The site on this target, a response regulatory domain-containing protein from Gemmatimonadota, poses a problem of mixed chemistry. Small and nonpolar helical residues lie beside a glutamate, with a phenylalanine and an aspartate on a nearby loop. A binder must cover the nonpolar surface without leaving polar groups buried and unpaired.

Target sequence: MPTPDDDATRLAVLIISHDPLASALLGAAVEIAGHAPHFPQDGERVRVSLLRVRPRLVLVDCEHDEACSESFVGPSLMTGARILLFRSSRSRVPVKDFVSRLGLRTVELPSDSAFLMQQIRDSLAH

Starting nanobody: EVQLVESGGGVVQPGGSLRLSCVASRIPFGILYMAWYRQTPGNQRDWLATIGLLGTITYADSVKGRFTVSRDNAKNTVYLQMNSLRPEDTALYYCRDQILKYWGQGTLVTVSS

The two are predicted to dock like this:
Amino acid sequence: MPTPDDDATRLAVLIISHDPLASALLGAAVEIAGHAPHFPQDGERVRVSLLRVRPRLVLVDCEHDEACSESFVGPSLMTGARILLFRSSRSRVPVKDFVSRLGLRTVELPSDSAFLMQQIRDSLAH
Amino acid sequence: EVQLVESGGGVVQPGGSLRLSCVASRIPFGILYMAWYRQTPGNQRDWLATIGLLGTITYADSVKGRFTVSRDNAKNTVYLQMNSLRPEDTALYYCRDQILKYWGQGTLVTVSS
Repeated sequence: MPTPDDDATRLAVLIISHDPLASALLGAAVEIAGHAPHFPQDGERVRVSLLRVRPRLVLVDCEHDEACSESFVGPSLMTGARILLFRSSRSRVPVKDFVSRLGLRTVELPSDSAFLMQQIRDSLAH
Repeated sequence: EVQLVESGGGVVQPGGSLRLSCVASRIPFGILYMAWYRQTPGNQRDWLATIGLLGTITYADSVKGRFTVSRDNAKNTVYLQMNSLRPEDTALYYCRDQILKYWGQGTLVTVSS
């Protein structure tokens, strides 16, 4: 059977989280959605990751201070990248004002894998 | 404790081929995104390729079409098949765990007449 990339473009998705388990699970969801997960390299600032990967979508952990900030998200949107934020349902970190001002989506984890894949695909379709 | 051990490096003529291996121990290999890097003296380590949990592979433009990555989860091993080698491929080659960010010690590849 042909692979998904025989008839469709495989897009780069940058995943930014300090939580290794979340990173691996999101990576798997991106692969299942037919796309390529990428991660920041060791010691790499997130802006450098953005320029190196040139992702179509960035998945940002709301608890990642450098990435979950207007100073990163604003420039990322200007490159044409889409942003999907995620957070633990148990997180006590408040949703920052720039999220609603910029019209960004936030997905709570844990989440059903089919729902997560659909959120990724929806973000890449627009 | 955690170990990533590369092997298979050596001296090869231009146009030749080599297969590198990276064996991981004391790490949950089945949930890792494994990658290959290389480094020339005086330069940063350059990313070459990553292989994901479900077998999704990405390549740097410089090696696309010449290098192939595979993994064998039963052996906790990732491979780098290098074909059509050029003198500029001479480097120390590293495997890396992209999630937990461990590095191997490297294996030397020399491409020379």

Both chains are numbered sequentially, not by an antibody scheme. All structures are modeled, and every effect on binding is an estimate that has not been tested experimentally.

The nanobody's binding loops, CDR1 to CDR3, meet the target's helical stretch from P20 to I32 and the strand and loop that follow. Each step makes substitutions in the best design so far, initially the starting nanobody.

## Step 1: Across the three loops

Engagement of the target by the variant with Y33->G, L53->D, L54->F and R96->Y is predicted to wane sharply. The variant cannot be placed reliably, so only the former contacts are known. Binder Y33 in CDR1 lies against target G27, E31, P37 and F39, hydrogen bonding to E31 and the backbone of G27 and A28. Glycine can replace none of this, and D53 may repel target E31. The starting design is kept.

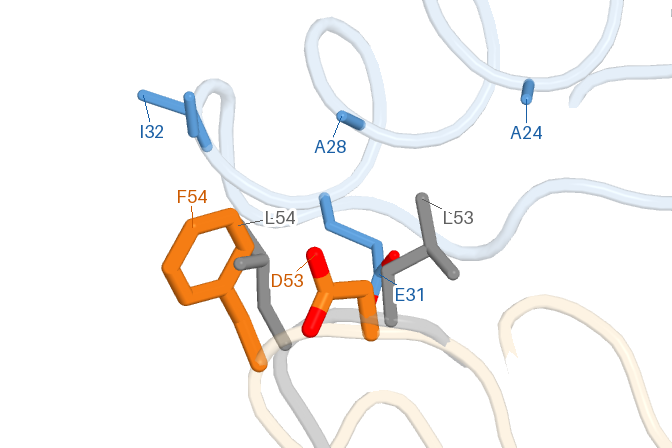
L54->F and L53->D, laid onto the earlier pose near target A24, A28, E31 and I32, with old side chains gray, new ones orange and target residues blue. These views use one predicted model apiece and draw its polar contacts as dashes; a bond that most other predictions lack is treated as absent in the text.

## Step 2: Positions 52 and 99

When introduced into this binder, G52->P and I99->M greatly impair predicted binding and leave the pose uncertain. Binder G52 only grazes target E31, but proline could distort CDR2. In CDR3, I99 rests against target P20, S23 and F39, where a longer, flexible methionine may fit poorly. Neither is retained.

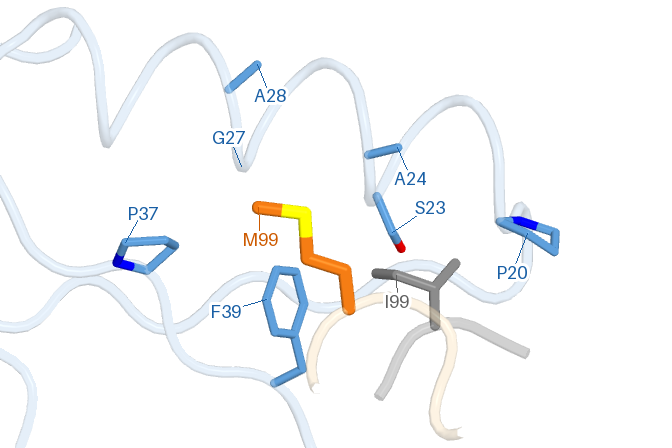
I99->M beside target P20, S23 and F39.

## Step 3: Positions 53 and 54

The variant with L53->H and L54->R is expected to bind far less tightly than the best design so far. Binder L53 contacts target A24, L54 covers target E31 and I32, and both offer backbone hydrogen bonds to E31. Arginine might seem a natural partner for that glutamate, but no dependable pose emerges, perhaps because nonpolar cover is lost. Both leucines stay.

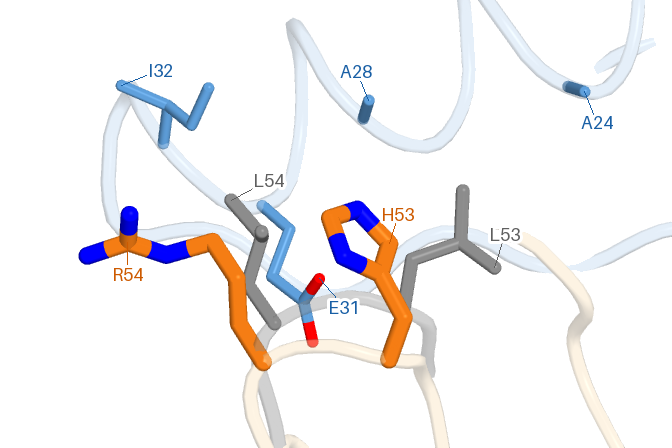
L54->R and L53->H near target A24, A28, E31 and I32.

## Step 4: Position 54

L54->S renders the binder less potent in the prediction, with no well-defined complex. Serine could still bond to target E31 through its backbone, but is too short to cover target I32. The leucine side chain therefore seems to contribute in its own right, and it is kept.

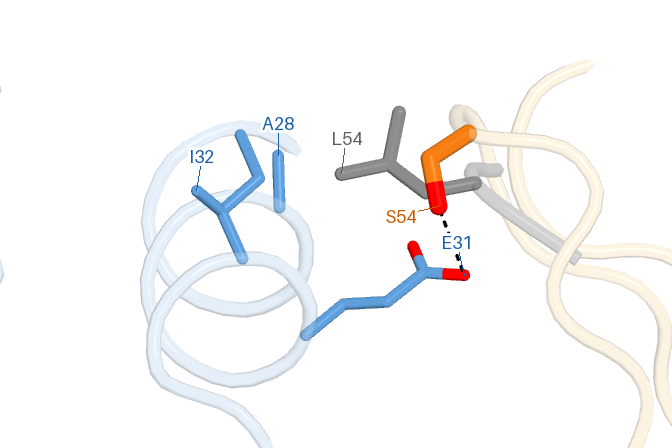
L54->S beside target A28, E31 and I32.

## Step 5: Positions 33 and 53

According to the prediction, the variant with Y33->V and L53->P binds far worse than the best design so far, and its placement is unresolved. Valine lacks the tyrosine's reach and hydroxyl, while proline has no amide hydrogen to donate to target E31. Either could be responsible, and both are dropped.

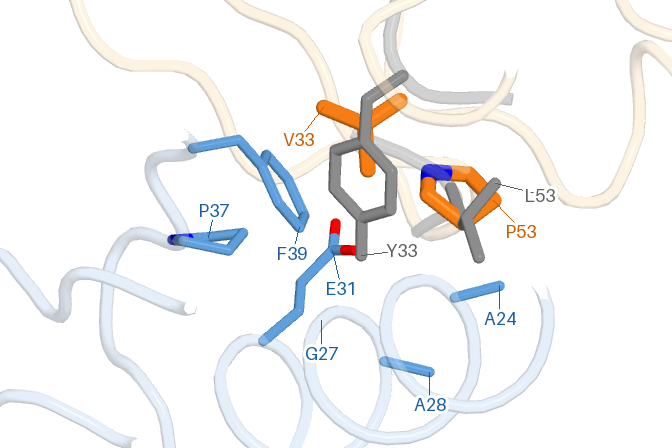
Y33->V and L53->P among target A24, G27, A28, E31, P37 and F39.

## Step 6: CDR2 and CDR3

Relative to the best design so far, L53->I, T58->Q, R96->K and I99->K make the predicted interaction much weaker, with no trustworthy pose. Binder T58 contacts target H38, and R96 just reaches target D42. K99 is a plausible culprit, since it would bring a charge against nonpolar target P20 and F39, but it is not tested separately. The set is discarded.

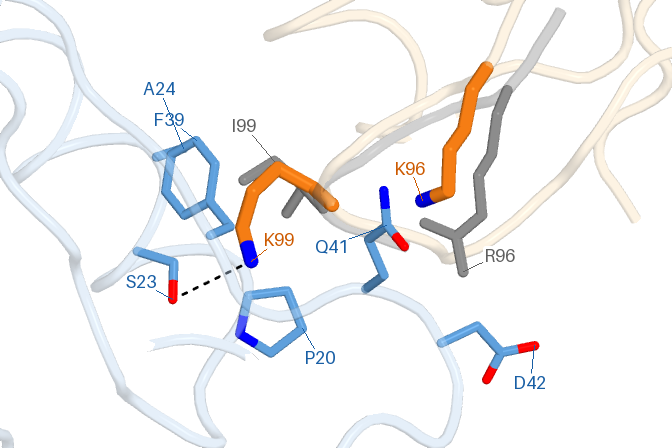
I99->K and R96->K near target P20, S23, F39 and D42.

## Step 7: Positions 52 and 98

Engagement by the variant with G52->R and Q98->N falls steeply in the model, which cannot settle on a pose. Binder G52 and Q98 only skim target E31 and F39, respectively, so lost contacts explain little. Arginine may simply not fit where glycine sits. Neither is carried forward.

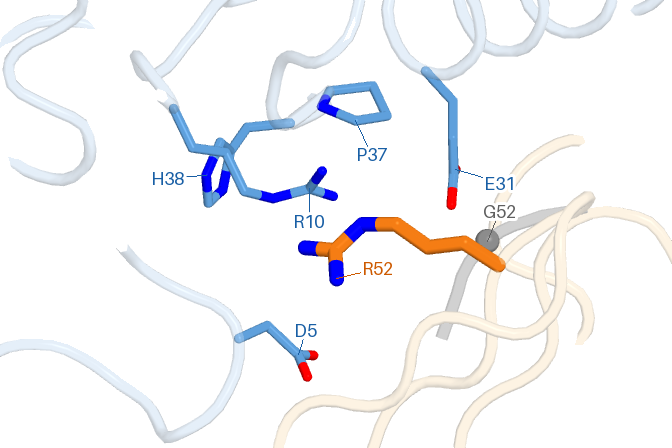
G52->R near target R10, E31, P37 and H38.

## Step 8: Position 33

Introduced alone, Y33->I severely impairs predicted binding, and the binder has no reliable placement. Isoleucine is hydrophobic but cannot supply a flat ring or a hydrogen-bonding side chain. Tyrosine probably suits this spot because target G27, lacking a side chain, lets it approach the helix backbone. Y33 stays.

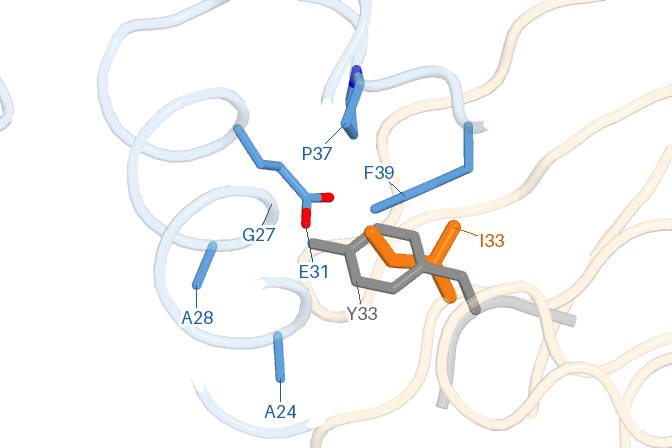
Y33->I facing target G27, A28, E31, P37 and F39.

## Step 9: Positions 33 and 54

The variant with Y33->N and L54->W is expected to bind much less tightly than the best design so far, in an undetermined pose. Asparagine can hydrogen bond, but is probably too short to span target G27, P37 and F39 as tyrosine does. The tryptophan's effect cannot be separated, and both are set aside.

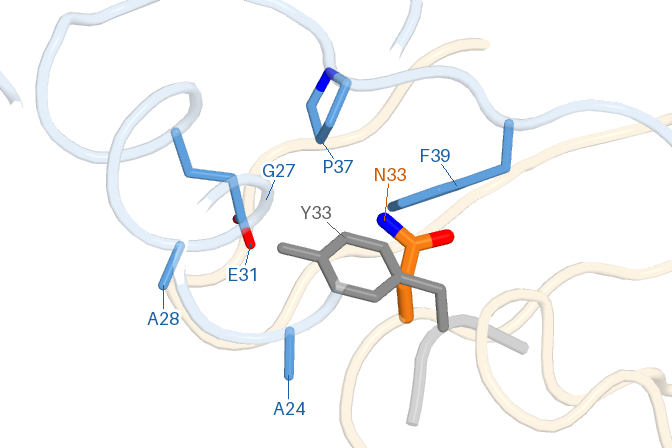
Y33->N facing target G27, A28, E31, P37 and F39.

## Step 10: Positions 31 and 99

I31->L and I99->V render the binder more potent in the prediction. Binder I31 in CDR1 brushes target A24, whereas L31 makes no persistent contact. V99 keeps target P20 and F39 but gives up S23. The contacts do not explain the gain, though a compact branched residue may sit more easily at 99. Both are carried forward.

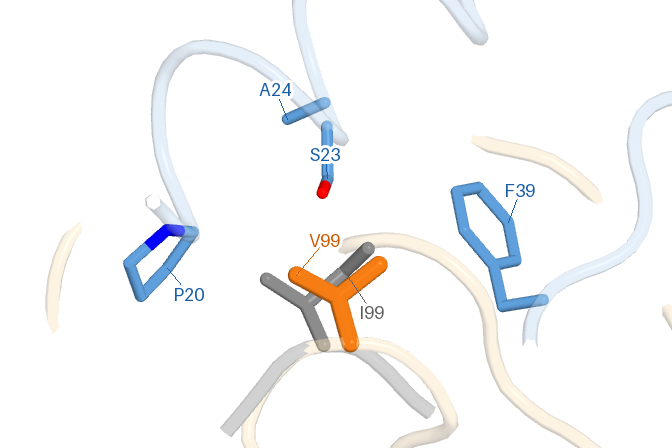
I99->V beside target P20, S23, A24 and F39.

## Step 11: Positions 33, 54, 55 and 99

According to the prediction, the variant with Y33->L, L54->K, G55->N and V99->W binds far worse and has no clear pose. It removes the tyrosine's hydrogen bonds, puts a charge near target I32 and alters binder G55, whose backbone bonds to target E31. Tryptophan may also crowd target P20 and F39. The step 10 design stands.

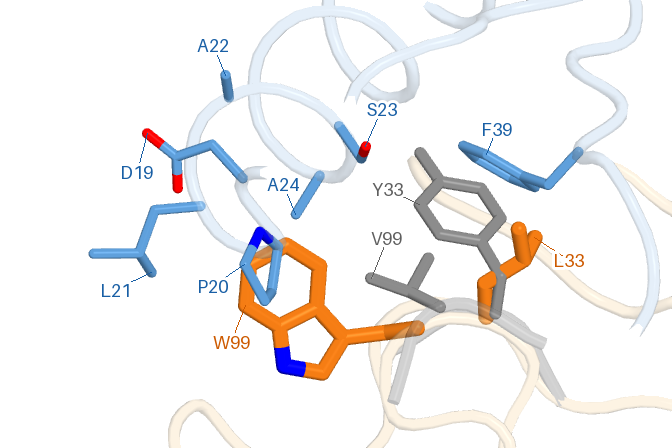
Y33->L and V99->W, laid onto the earlier pose near target P20, S23, A24 and F39.

## Step 12: Positions 28, 53, 54 and 100

Relative to the best design so far, P28->D, L53->I, L54->Y and L100->F make the predicted interaction stronger. Binder I53 adds contact with target A24 and keeps the backbone bond to E31. Y54 covers target A28, E31 and I32, and F100 meets target P20, as the leucines did. Binder position 28 has no lasting contact before or after, and binder F29 loses target L21. Closer nonpolar packing may help, but no substitution can be singled out. All four are adopted.

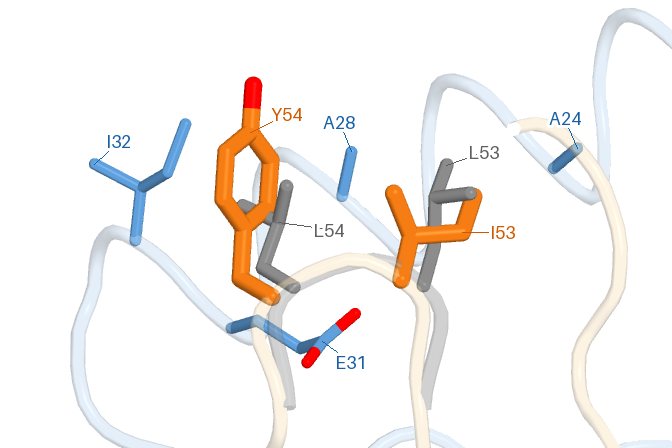
L54->Y and L53->I against target A24, A28, E31 and I32.

## Step 13: Positions 52, 54, 96 and 100

Engagement by the variant with G52->S, Y54->K, R96->Y and F100->L is predicted to drop markedly, leaving no credible pose. Binder R96, now in a salt bridge with target D42, loses its charge, and position 100 offers target P20 less surface. Crowding at 52 or lysine beside target I32 could also be the cause. None is kept.

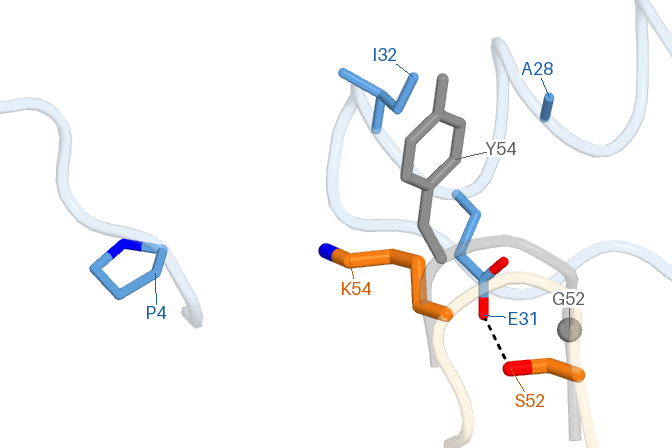
Y54->K and G52->S near target A28, E31 and I32.

## Step 14: Positions 33 and 54

When introduced together, Y33->N and Y54->I greatly impair predicted binding, and the pose becomes unreliable. Both rings leave the target helix, where binder Y33 now also contacts A24. Isoleucine preserves nonpolar character at 54, so step 8 makes the loss of Y33 the likelier cause. Both tyrosines remain.

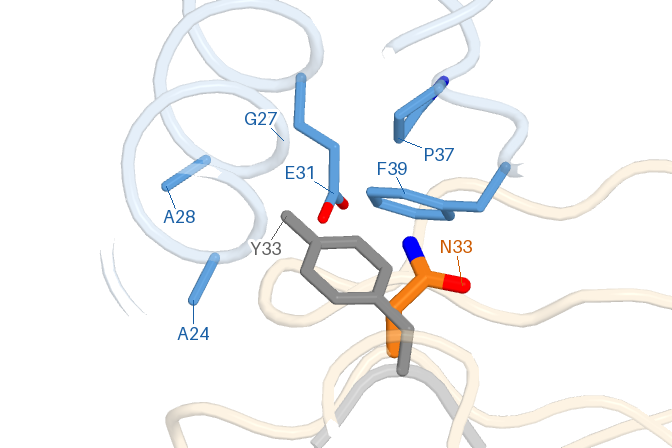
Y33->N facing target A24, G27, E31, P37 and F39.

## Step 15: Position 96

Taken alone, R96->Q is expected to give tighter binding than the best design so far. The salt bridge to target D42 gives way to a marginal contact, so the contacts do not account for the gain. An exposed ion pair may repay little of the cost of desolvating and ordering an arginine. Q96 is carried forward.

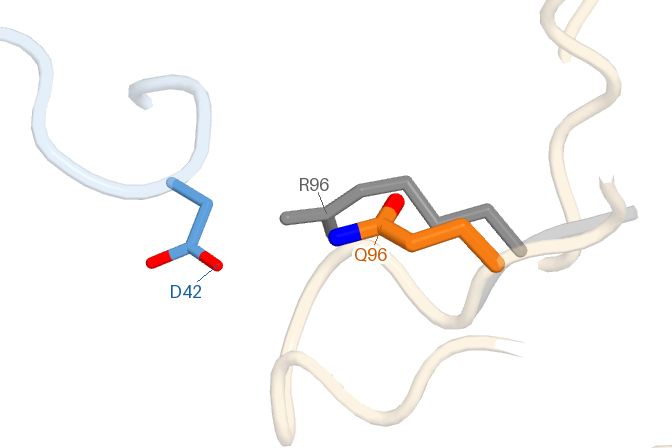
R96->Q beside target D42.

## Step 16: Four leucines

I53->L, Y54->L, I57->L and F100->L render the binder less potent in the model. Position 53 loses its contact with target A28, while 54 and 100 keep their partners and 57 keeps its backbone bond to target R10. Elsewhere, binder T56 loses target A36, and framework W103 loses a hydrogen bond to target D42. Altered side-chain shapes may shift the binder slightly. The step 15 design stands.

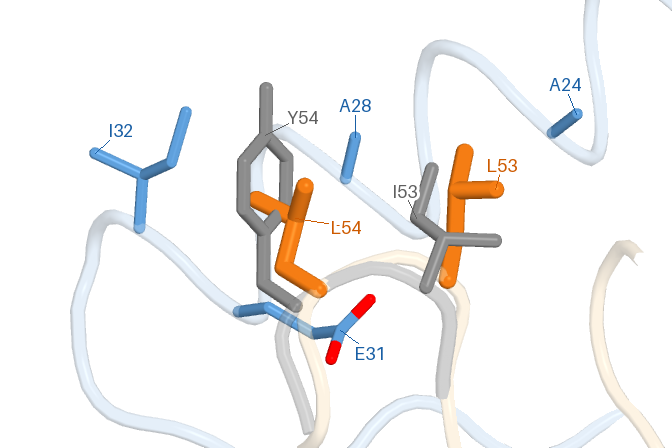
Y54->L and I53->L against target A24, A28, E31 and I32.

## Step 17: Position 98

According to the prediction, the Q98->E variant binds better than the best design so far. Both glutamine and glutamate lie at the fringe of target F39 and P40, so no new contact explains the result. The added charge might act indirectly, through the conformation of CDR3. E98 is retained.

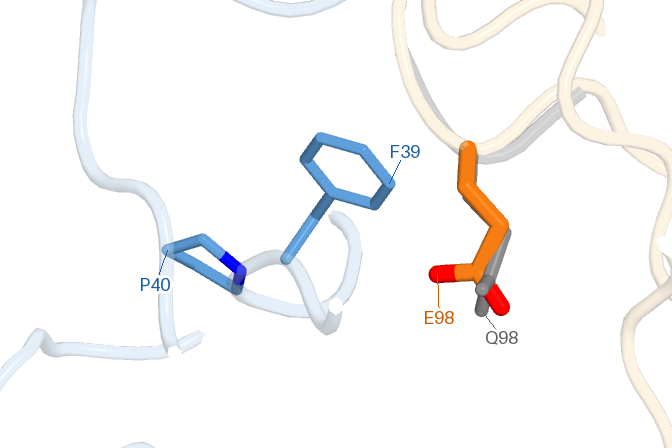
Q98->E near target F39 and P40.

## Step 18: Position 54

Relative to the best design so far, Y54->L leaves the predicted interaction about as strong. Leucine covers the same target A28, E31 and I32 and keeps the backbone bond. The ring thus seems dispensable, which suggests that the differences in steps 12 and 16 arise mainly from the other substitutions. Y54 stays.

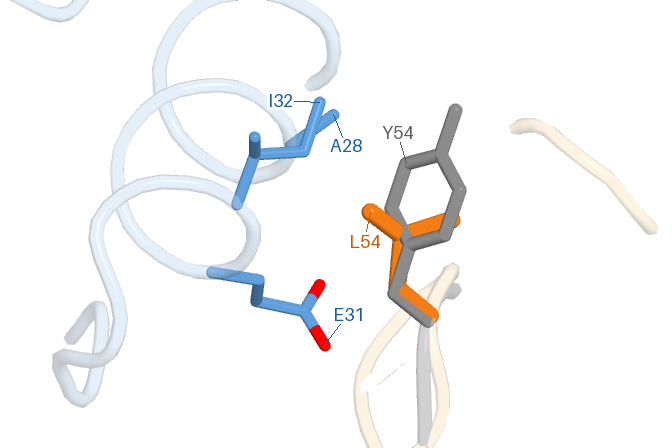
Y54->L against target A28, E31 and I32.

## Step 19: Position 56

Predicted engagement by the T56->I variant persists essentially unchanged. Isoleucine gives up the threonine's side-chain hydrogen bond to target E31 but keeps the backbone bond and the contacts with target R10, E31 and A36. The hydroxyl may add little, or extra nonpolar surface may offset its loss. T56 is kept.

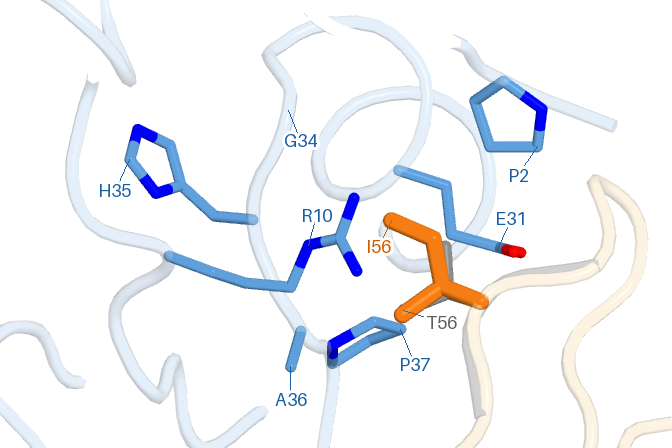
T56->I near target R10, E31 and A36.

## The resulting design

The best design overall comes from step 17 and carries P28->D, I31->L, L53->I, L54->Y, R96->Q, Q98->E, I99->V and L100->F. It has a confidently modeled interface and is predicted to bind far better than the starting nanobody.

Final sequence: EVQLVESGGGVVQPGGSLRLSCVASRIDFGLLYMAWYRQTPGNQRDWLATIGIYGTITYADSVKGRFTVSRDNAKNTVYLQMNSLRPEDTALYYCQDEVFKYWGQGTLVTVSS

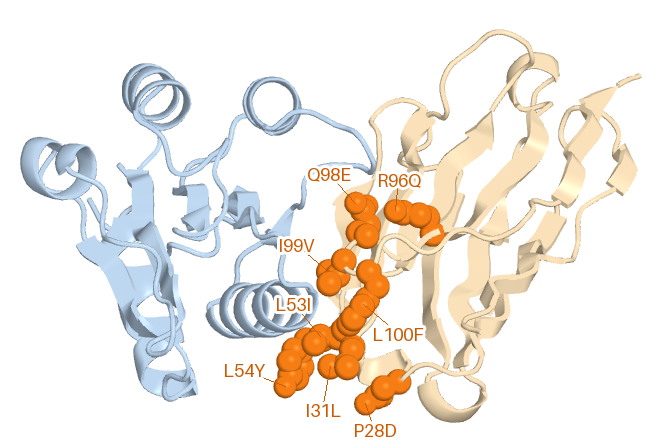
The final complex, with the target pale blue, the binder pale orange and side chains that differ from the start as orange spheres.

The predictions favor a binder built around Y33, which combines a ring against the target helix with hydrogen bonds to its backbone and to E31. Every variant lacking it fares far worse. Target E31 also draws on the backbone of binder positions 53 to 56, apparently making loop shape more important than an opposing charge. The favored CDR2 keeps glycine at 52 and 55, has isoleucine at 53, and covers target I32 with leucine or tyrosine at 54. Threonine and isoleucine serve about equally at 56.

In CDR3, the predictions favor nonpolar cover for target P20 and F39, supplied by V99 and F100, although neither is tested alone. Glutamine is preferred to arginine at 96 and glutamate to glutamine at 98, while binder K101 and W103 meet target D42. They argue against replacing Y33 or putting serine at 54. Less certainly, since these changes come only in combinations, they also disfavor proline in CDR2, charges at 53, 54 or 99, and greater bulk at 52 or 99.